The surface this nanobody covered on its target, a bacterial FMN-binding protein related to pyridoxamine 5'-phosphate oxidase, combined a largely hydrophobic helical patch with neighboring strands and loops bearing glutamines and lysines.

Target sequence: MKEVVDFLMKSQIQYFATVGTDGKPKVRPFQLMMEEGGKLYFCTSNKKEVFKEVQKQPHVELCASGENFSWLRLKGKVVFSNELTLKAKVLEASPLVKSIYNSPDNPAFEVFYLADAVATIADFSGNPPRTYNL

Starting nanobody: QVQLQESGGGLVQPGGSLRLSCAASGGISGYDAYSWVRQAPGEGREWVSSIIPGFDEIFYADSVKGRFTIARDNVKNTLYLLMDSLKSDDTAVYYCAKVDGGFRPGSPIHWGQGTQVTVSS

Modelled complex:
Amino acid sequence: MKEVVDFLMKSQIQYFATVGTDGKPKVRPFQLMMEEGGKLYFCTSNKKEVFKEVQKQPHVELCASGENFSWLRLKGKVVFSNELTLKAKVLEASPLVKSIYNSPDNPAFEVFYLADAVATIADFSGNPPRTYNL
Amino acid sequence: QVQLQESGGGLVQPGGSLRLSCAASGGISGYDAYSWVRQAPGEGREWVSSIIPGFDEIFYADSVKGRFTIARDNVKNTLYLLMDSLKSDDTAVYYCAKVDGGFRPGSPIHWGQGTQVTVSS
């Protein structure tokens, strides 16, 4: 878990892939918000296409680049959280999120994690990828 | 080192238009967010709009949606706020802000000095 969080925080950007509502691949940048209770949390607005896409197909994957030509892949099932205490932690962790939504009960503000998550970290060292069941 | 310099404020009649500029010495780039925030006399700061160029994302506060437009010019390293249909409630000091790292937790905020906008009949 620590290695995955450290990788994602250092990478700055995670490229988040979904199945579009048209059945075709879609991808956009996301940023990890926090780790809590063994879960990796992200946030979005329910006005965005990605929200509609994961409602229809919640199985997703993200990719992030690391140092020394390494990369991380993280796959799982999107599960949204309605807990206001958790949403408040996400909101207060990021000045930008705080600016946009202002309150954890803003109806557009959505927080989610990946259930049944599996991460792999790979590089060109010749070693097999390291796998993390989260 | 980030320096933000606002300009373009002034006195305008209700229903009028104004364009604010913010010169950003480090450029307008990538994963950083750039915001306009305003503060009326005796009040707290109110977020107005943000743009995250590398995410191709733009956000507006409900109070300005449809009237204000945030834009950028990467050649001039300048952020703009185009304000139409101005109301007396829009009277405030307008600040440009940069949030290093976008949505990332703990991202530092850099503020400009502000430019006064006054909407008076």

Residues are numbered sequentially along each chain, not by an antibody scheme. All structures here were modeled, and every verdict on binding is a prediction drawn from them, not a measurement.

At the start, the binder's CDR3 loop laid F103 against target Q31, L96, V97 and I100, and made backbone hydrogen bonds to target Q31, A93 and S94. CDR1 and CDR2 added packing around target I13 and L96, and binder E57 formed a salt bridge with target K48. Each mutant was made from, and compared with, the best design so far: the incumbent.

## Mutant 1: V99Y

The CDR3 replacement V99Y was strongly disfavored by the calculation. Valine had only grazed target P95 and L96, and with tyrosine no reliable binding arrangement emerged. The larger ring may have been hard to accommodate in this version of the loop.

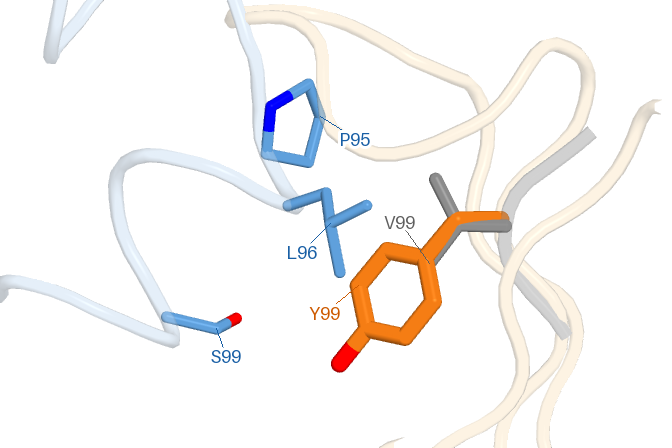
V99Y laid onto the earlier design's pose, with the old side chain in gray, the new one in orange and target P95, L96 and S99 in blue. Each close-up shows one of several predicted models, with close polar atoms joined by dashes; the discussion ignores those that don't recur across predictions.

## Mutant 2: G54A

Computed binding went down with G54A in CDR2. Glycine and alanine both just brushed target P29, so the contacts did not explain the drop. Glycine permits backbone angles that other residues resist, which may have mattered here.

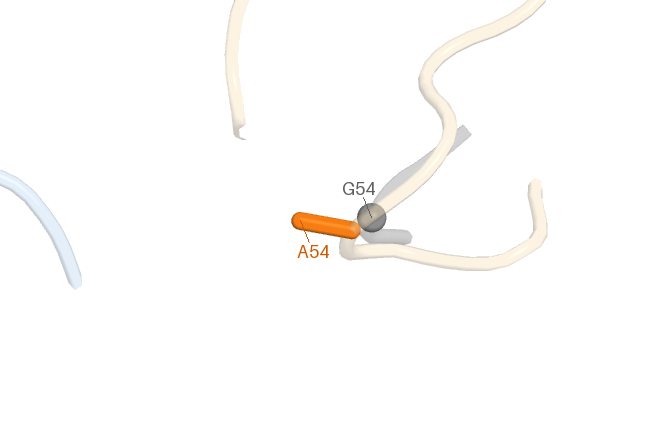
G54A, with no target residue close enough to be drawn.

## Mutant 3: I52T

With I52T, also in CDR2, the nanobody was predicted to bind far more weakly. Isoleucine had rested against target L96, whereas the mutant could not be placed with confidence. A smaller, more polar threonine was probably a poor partner for that leucine.

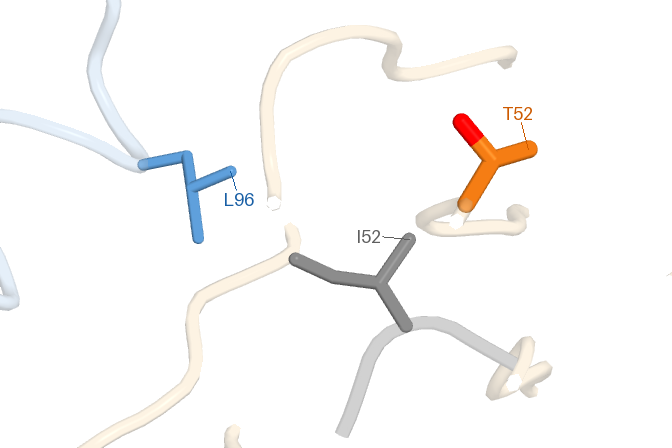
I52T beside target L96.

## Mutant 4: S50L

The calculation heavily disfavored S50L in CDR2. Serine had made glancing contact with target L96, and leucine left the binder's position uncertain. A hydrophobic side chain suits such a neighbor in principle, but there may have been too little room.

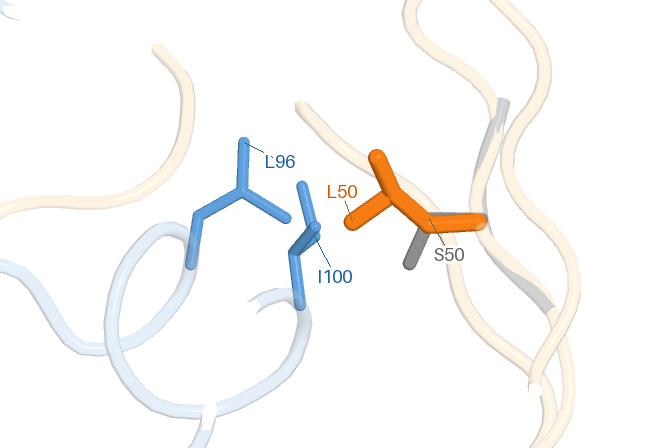
S50L laid onto the earlier pose, near target L96 and I100.

## Mutant 5: G54F/P105F

Computed binding fell sharply with G54F/P105F. Binder G54 had skimmed target P29, while P105 in CDR3 had nestled against target M33 and A93. The mutant gave no dependable complex. Both replacements put bulky rings in place of residues that shape a backbone, and either could have been responsible.

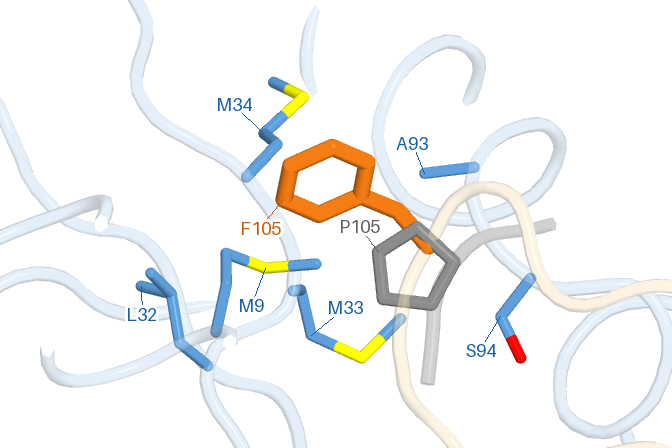
P105F among target M9, L32, M33, M34, A93 and S94.

## Mutant 6: F103W

The F103W mutant was predicted to bind much more weakly. Phenylalanine had fitted among target Q31, L96, V97 and I100, but tryptophan yielded no convincing fit. Its double ring was probably too large for this central site.

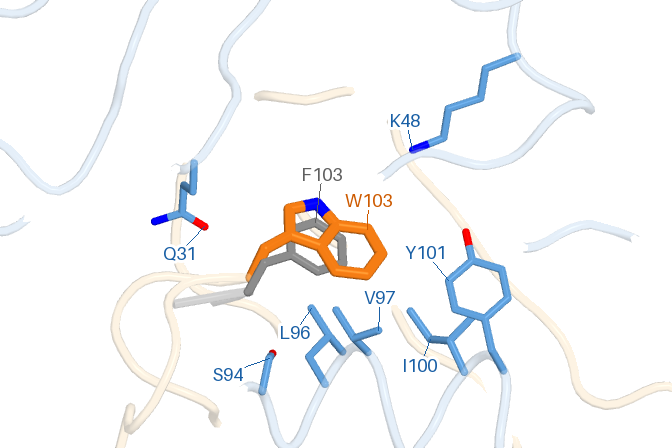
F103W with nearby target residues, including Q31, S94, L96, V97 and I100.

## Mutant 7: G30I/V99H

G30I/V99H sent computed binding steeply down. Binder G30 in CDR1 had no lasting target contact, and V99 lay at the fringe of target P95 and L96. With no trustworthy model of the new complex, lost glycine flexibility could not be distinguished from a poorly fitting histidine.

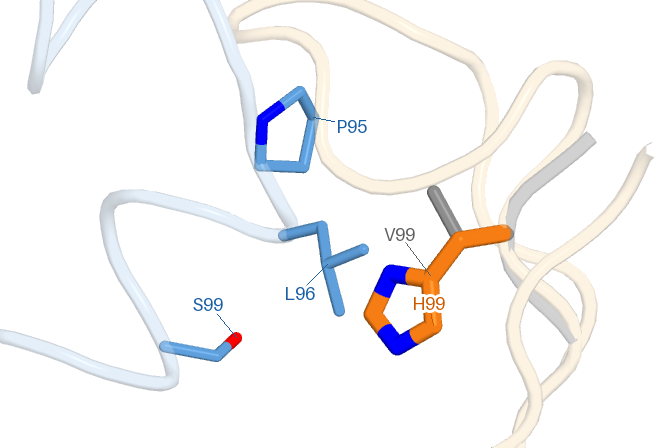
V99H laid onto the earlier pose, beside target P95, L96 and S99.

## Mutant 8: I109V

The CDR3 replacement I109V was favored by the calculation, and this mutant became the incumbent. Valine, one carbon smaller, leaned on target P95 as isoleucine had, while binder F55 lost its packing against target I13. These contacts offered no clear reason for the gain.

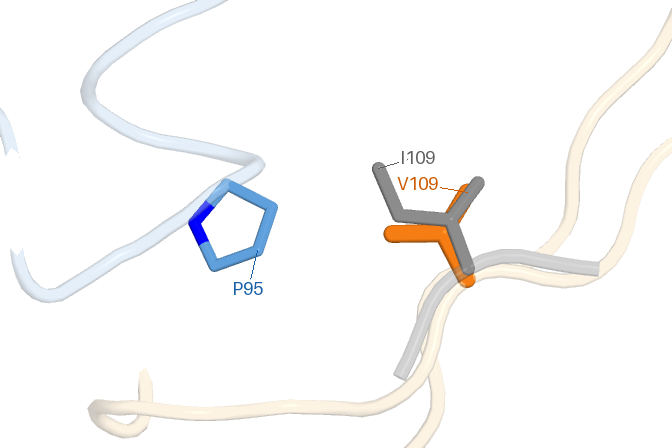
I109V beside target P95.

## Mutant 9: G54A

Tried with V109 in place, G54A was again disfavored by the calculation. The faint contact with target P29 was unchanged. A second drop from one added methyl group supported the idea that this part of CDR2 needed glycine's backbone freedom.

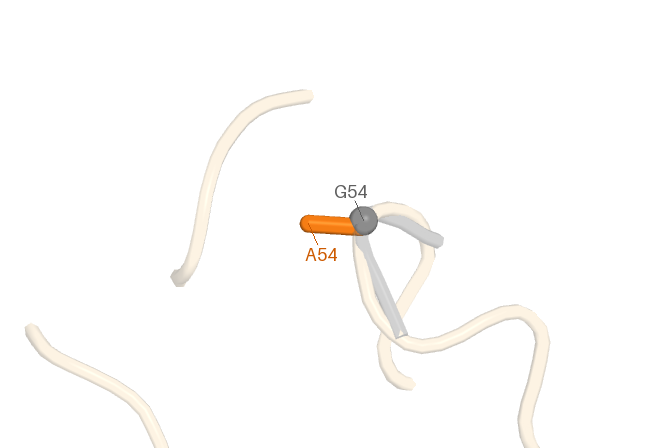
G54A, with no target residue near enough to show.

## Mutant 10: V99Y

On the V109 background, V99Y was predicted to bind far more weakly. Valine's light touch on target L96 gave way to a complex that could not be modeled reliably. Trimming binder position 109 had apparently not helped the loop accept tyrosine.

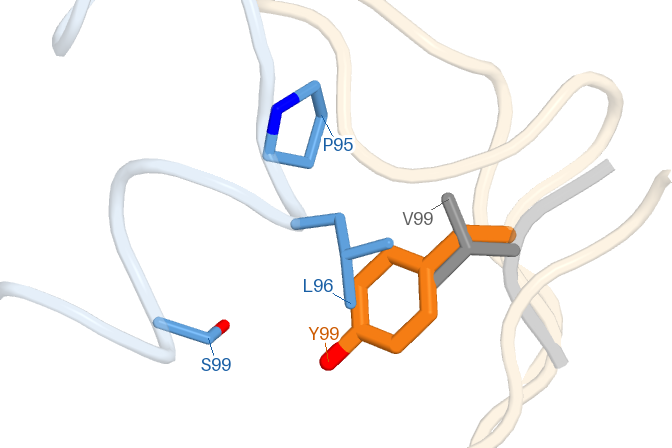
V99Y laid onto the earlier pose, near target P95, L96 and S99.

## Mutant 11: D56G/V109I

Computed binding dropped a long way with D56G/V109I. Binder D56 in CDR2 had no steady partner on the target, V109 had sat against target P95, and the mutant found no clear placement. Since V109I merely restored the starting residue, suspicion fell on D56G, which may have loosened CDR2.

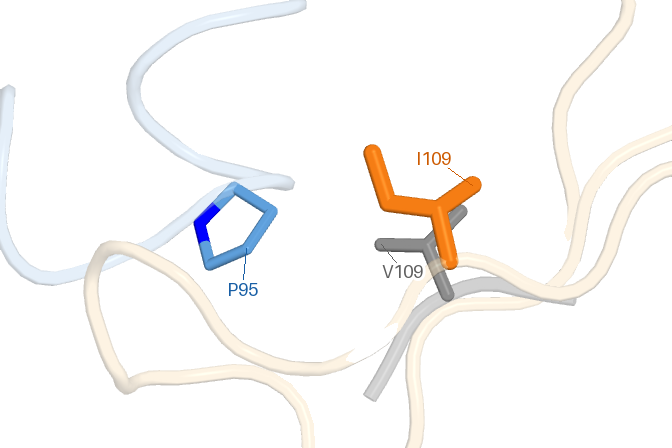
V109I laid onto the earlier pose, next to target P95.

## Mutant 12: V99Y/P108K

The CDR3 double mutant V99Y/P108K was predicted to bind more tightly and became the incumbent, keeping V109. Where valine had hardly reached target L96, tyrosine packed against P95, L96 and S99 and hydrogen-bonded to S99. Binder F55 regained target I13, although the salt bridge from E57 to target K48 was lost.

Neither proline nor lysine at 108 made steady target contact. Yet V99Y alone had been strongly disfavored on this same background, so replacing the rigid proline may have let the loop seat the ring. P108K was never tried alone, leaving its separate effect unknown.

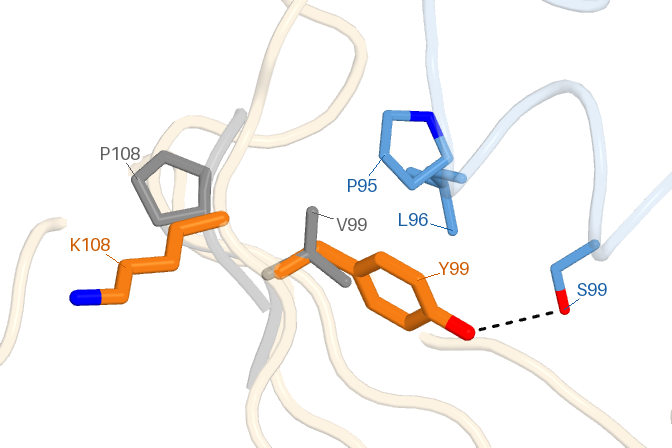
V99Y/P108K with target P95, L96 and S99.

## Mutant 13: A33E

In CDR1, A33E was strongly disfavored by the calculation. Alanine had tucked against target L96, and glutamate left no credible binding arrangement. A longer, charged side chain would likely be costly to bury against this hydrophobic helix.

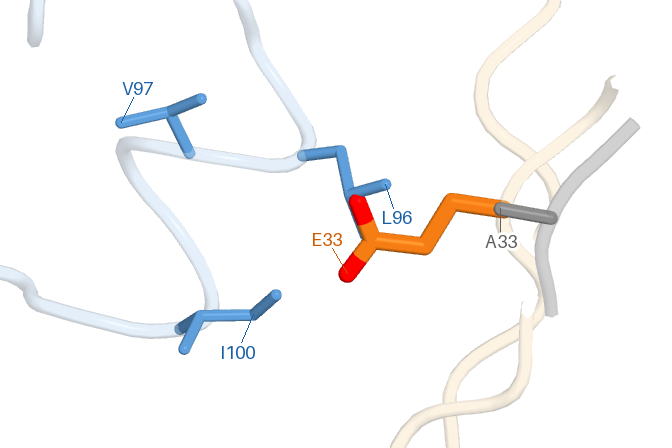
A33E laid onto the earlier pose, facing target L96, V97 and I100.

## Mutant 14: I52L/R104N

With I52L/R104N, computed binding plunged. Binder I52 had lain against target L96 and R104 against target Q12, but the mutant's contacts were too uncertain to read. Leucine's different branching, asparagine's shorter reach, or both could have spoiled the fit.

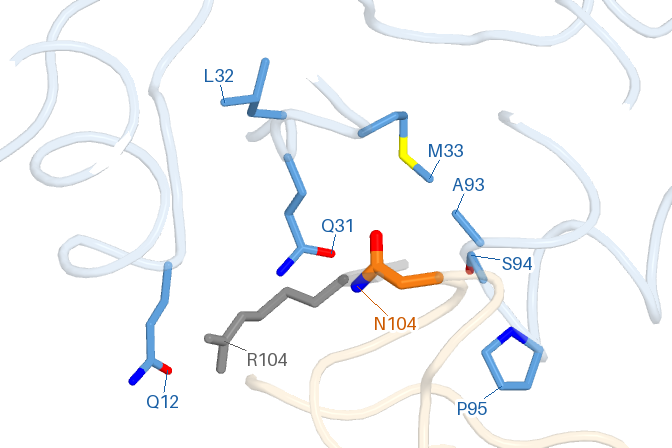
R104N laid onto the earlier pose, with target residues including Q12, Q31, M33 and A93.

## Mutant 15: S107K

S107K in CDR3 left computed binding about the same and was not carried forward. Both side chains only skirted target P95, while binder P105 lost its packing with target M33. A peripheral location probably gave lysine room without offering it a partner.

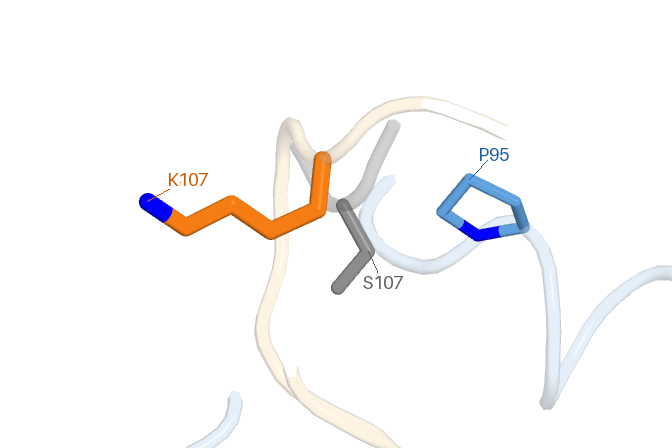
S107K near target P95.

## Mutant 16: F103Y

Computed binding went up with F103Y, making this mutant the incumbent. Tyrosine kept the backbone hydrogen bonds to target Q31 and S94 and the packing with Q31, L96 and V97, but gave up I100. Elsewhere, binder Y31 gained a hydrogen bond to target Y15, and E57 recovered its salt bridge with target K48. Unlike tryptophan, tyrosine retained a single ring, and it may have nudged the interface toward these polar contacts.

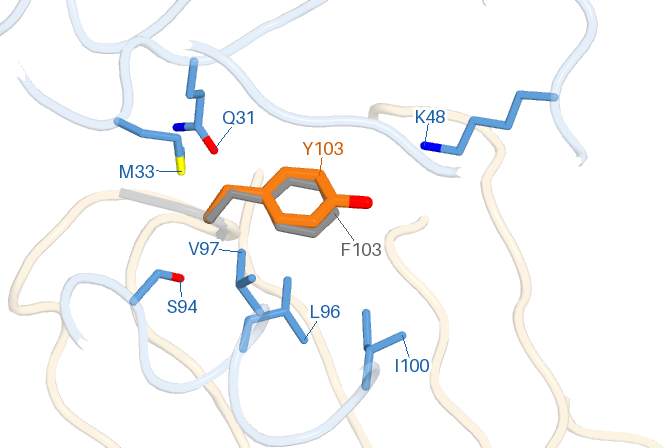
F103Y among target residues including Q31, K48, S94, L96, V97 and I100.

## What the target asked of a binder

The best design overall was mutant 16, carrying V99Y/F103Y/P108K/I109V. It was predicted to bind far more tightly than the start, with a confidently modeled interface.

Final nanobody: QVQLQESGGGLVQPGGSLRLSCAASGGISGYDAYSWVRQAPGEGREWVSSIIPGFDEIFYADSVKGRFTIARDNVKNTLYLLMDSLKSDDTAVYYCAKYDGGYRPGSKVHWGQGTQVTVSS

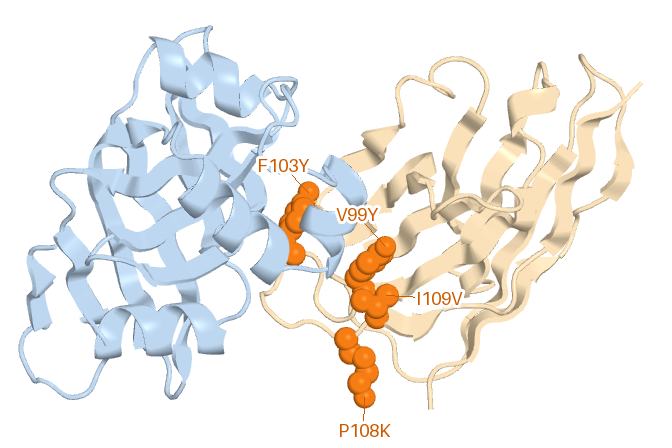
The whole final complex, with the target in pale blue, the binder in pale orange and the side chains that differ from the start as orange spheres.

The predictions favored close, mostly nonpolar cover for the target helix around P95, L96 and I100. On the binder, that meant a small alanine at 33, isoleucine at 52 and valine at 109, alongside the untested aromatics W47 and F59. Position 103 did best with a single aromatic ring, preferably tyrosine. Tyrosine at 99 added packing and a hydrogen bond to target S99, but was favored only together with P108K.

Around that core, the models placed CDR3 backbone hydrogen bonds on target Q31, A93 and S94, binder F55 against target I13 and P29, and binder P105 against target M9 and M33. The binder's acidic E57 and D62 paired with target K48 and K47, respectively, although binder K65 also brought a like charge near K47.

The calculations argued against charge at binder position 33, a small polar residue at 52, leucine at 50, tryptophan at 103 and the loss of glycine at 54. They also suggested care at 56 and 108, where residues with no steady target contact appeared to influence how the loops presented their neighbors.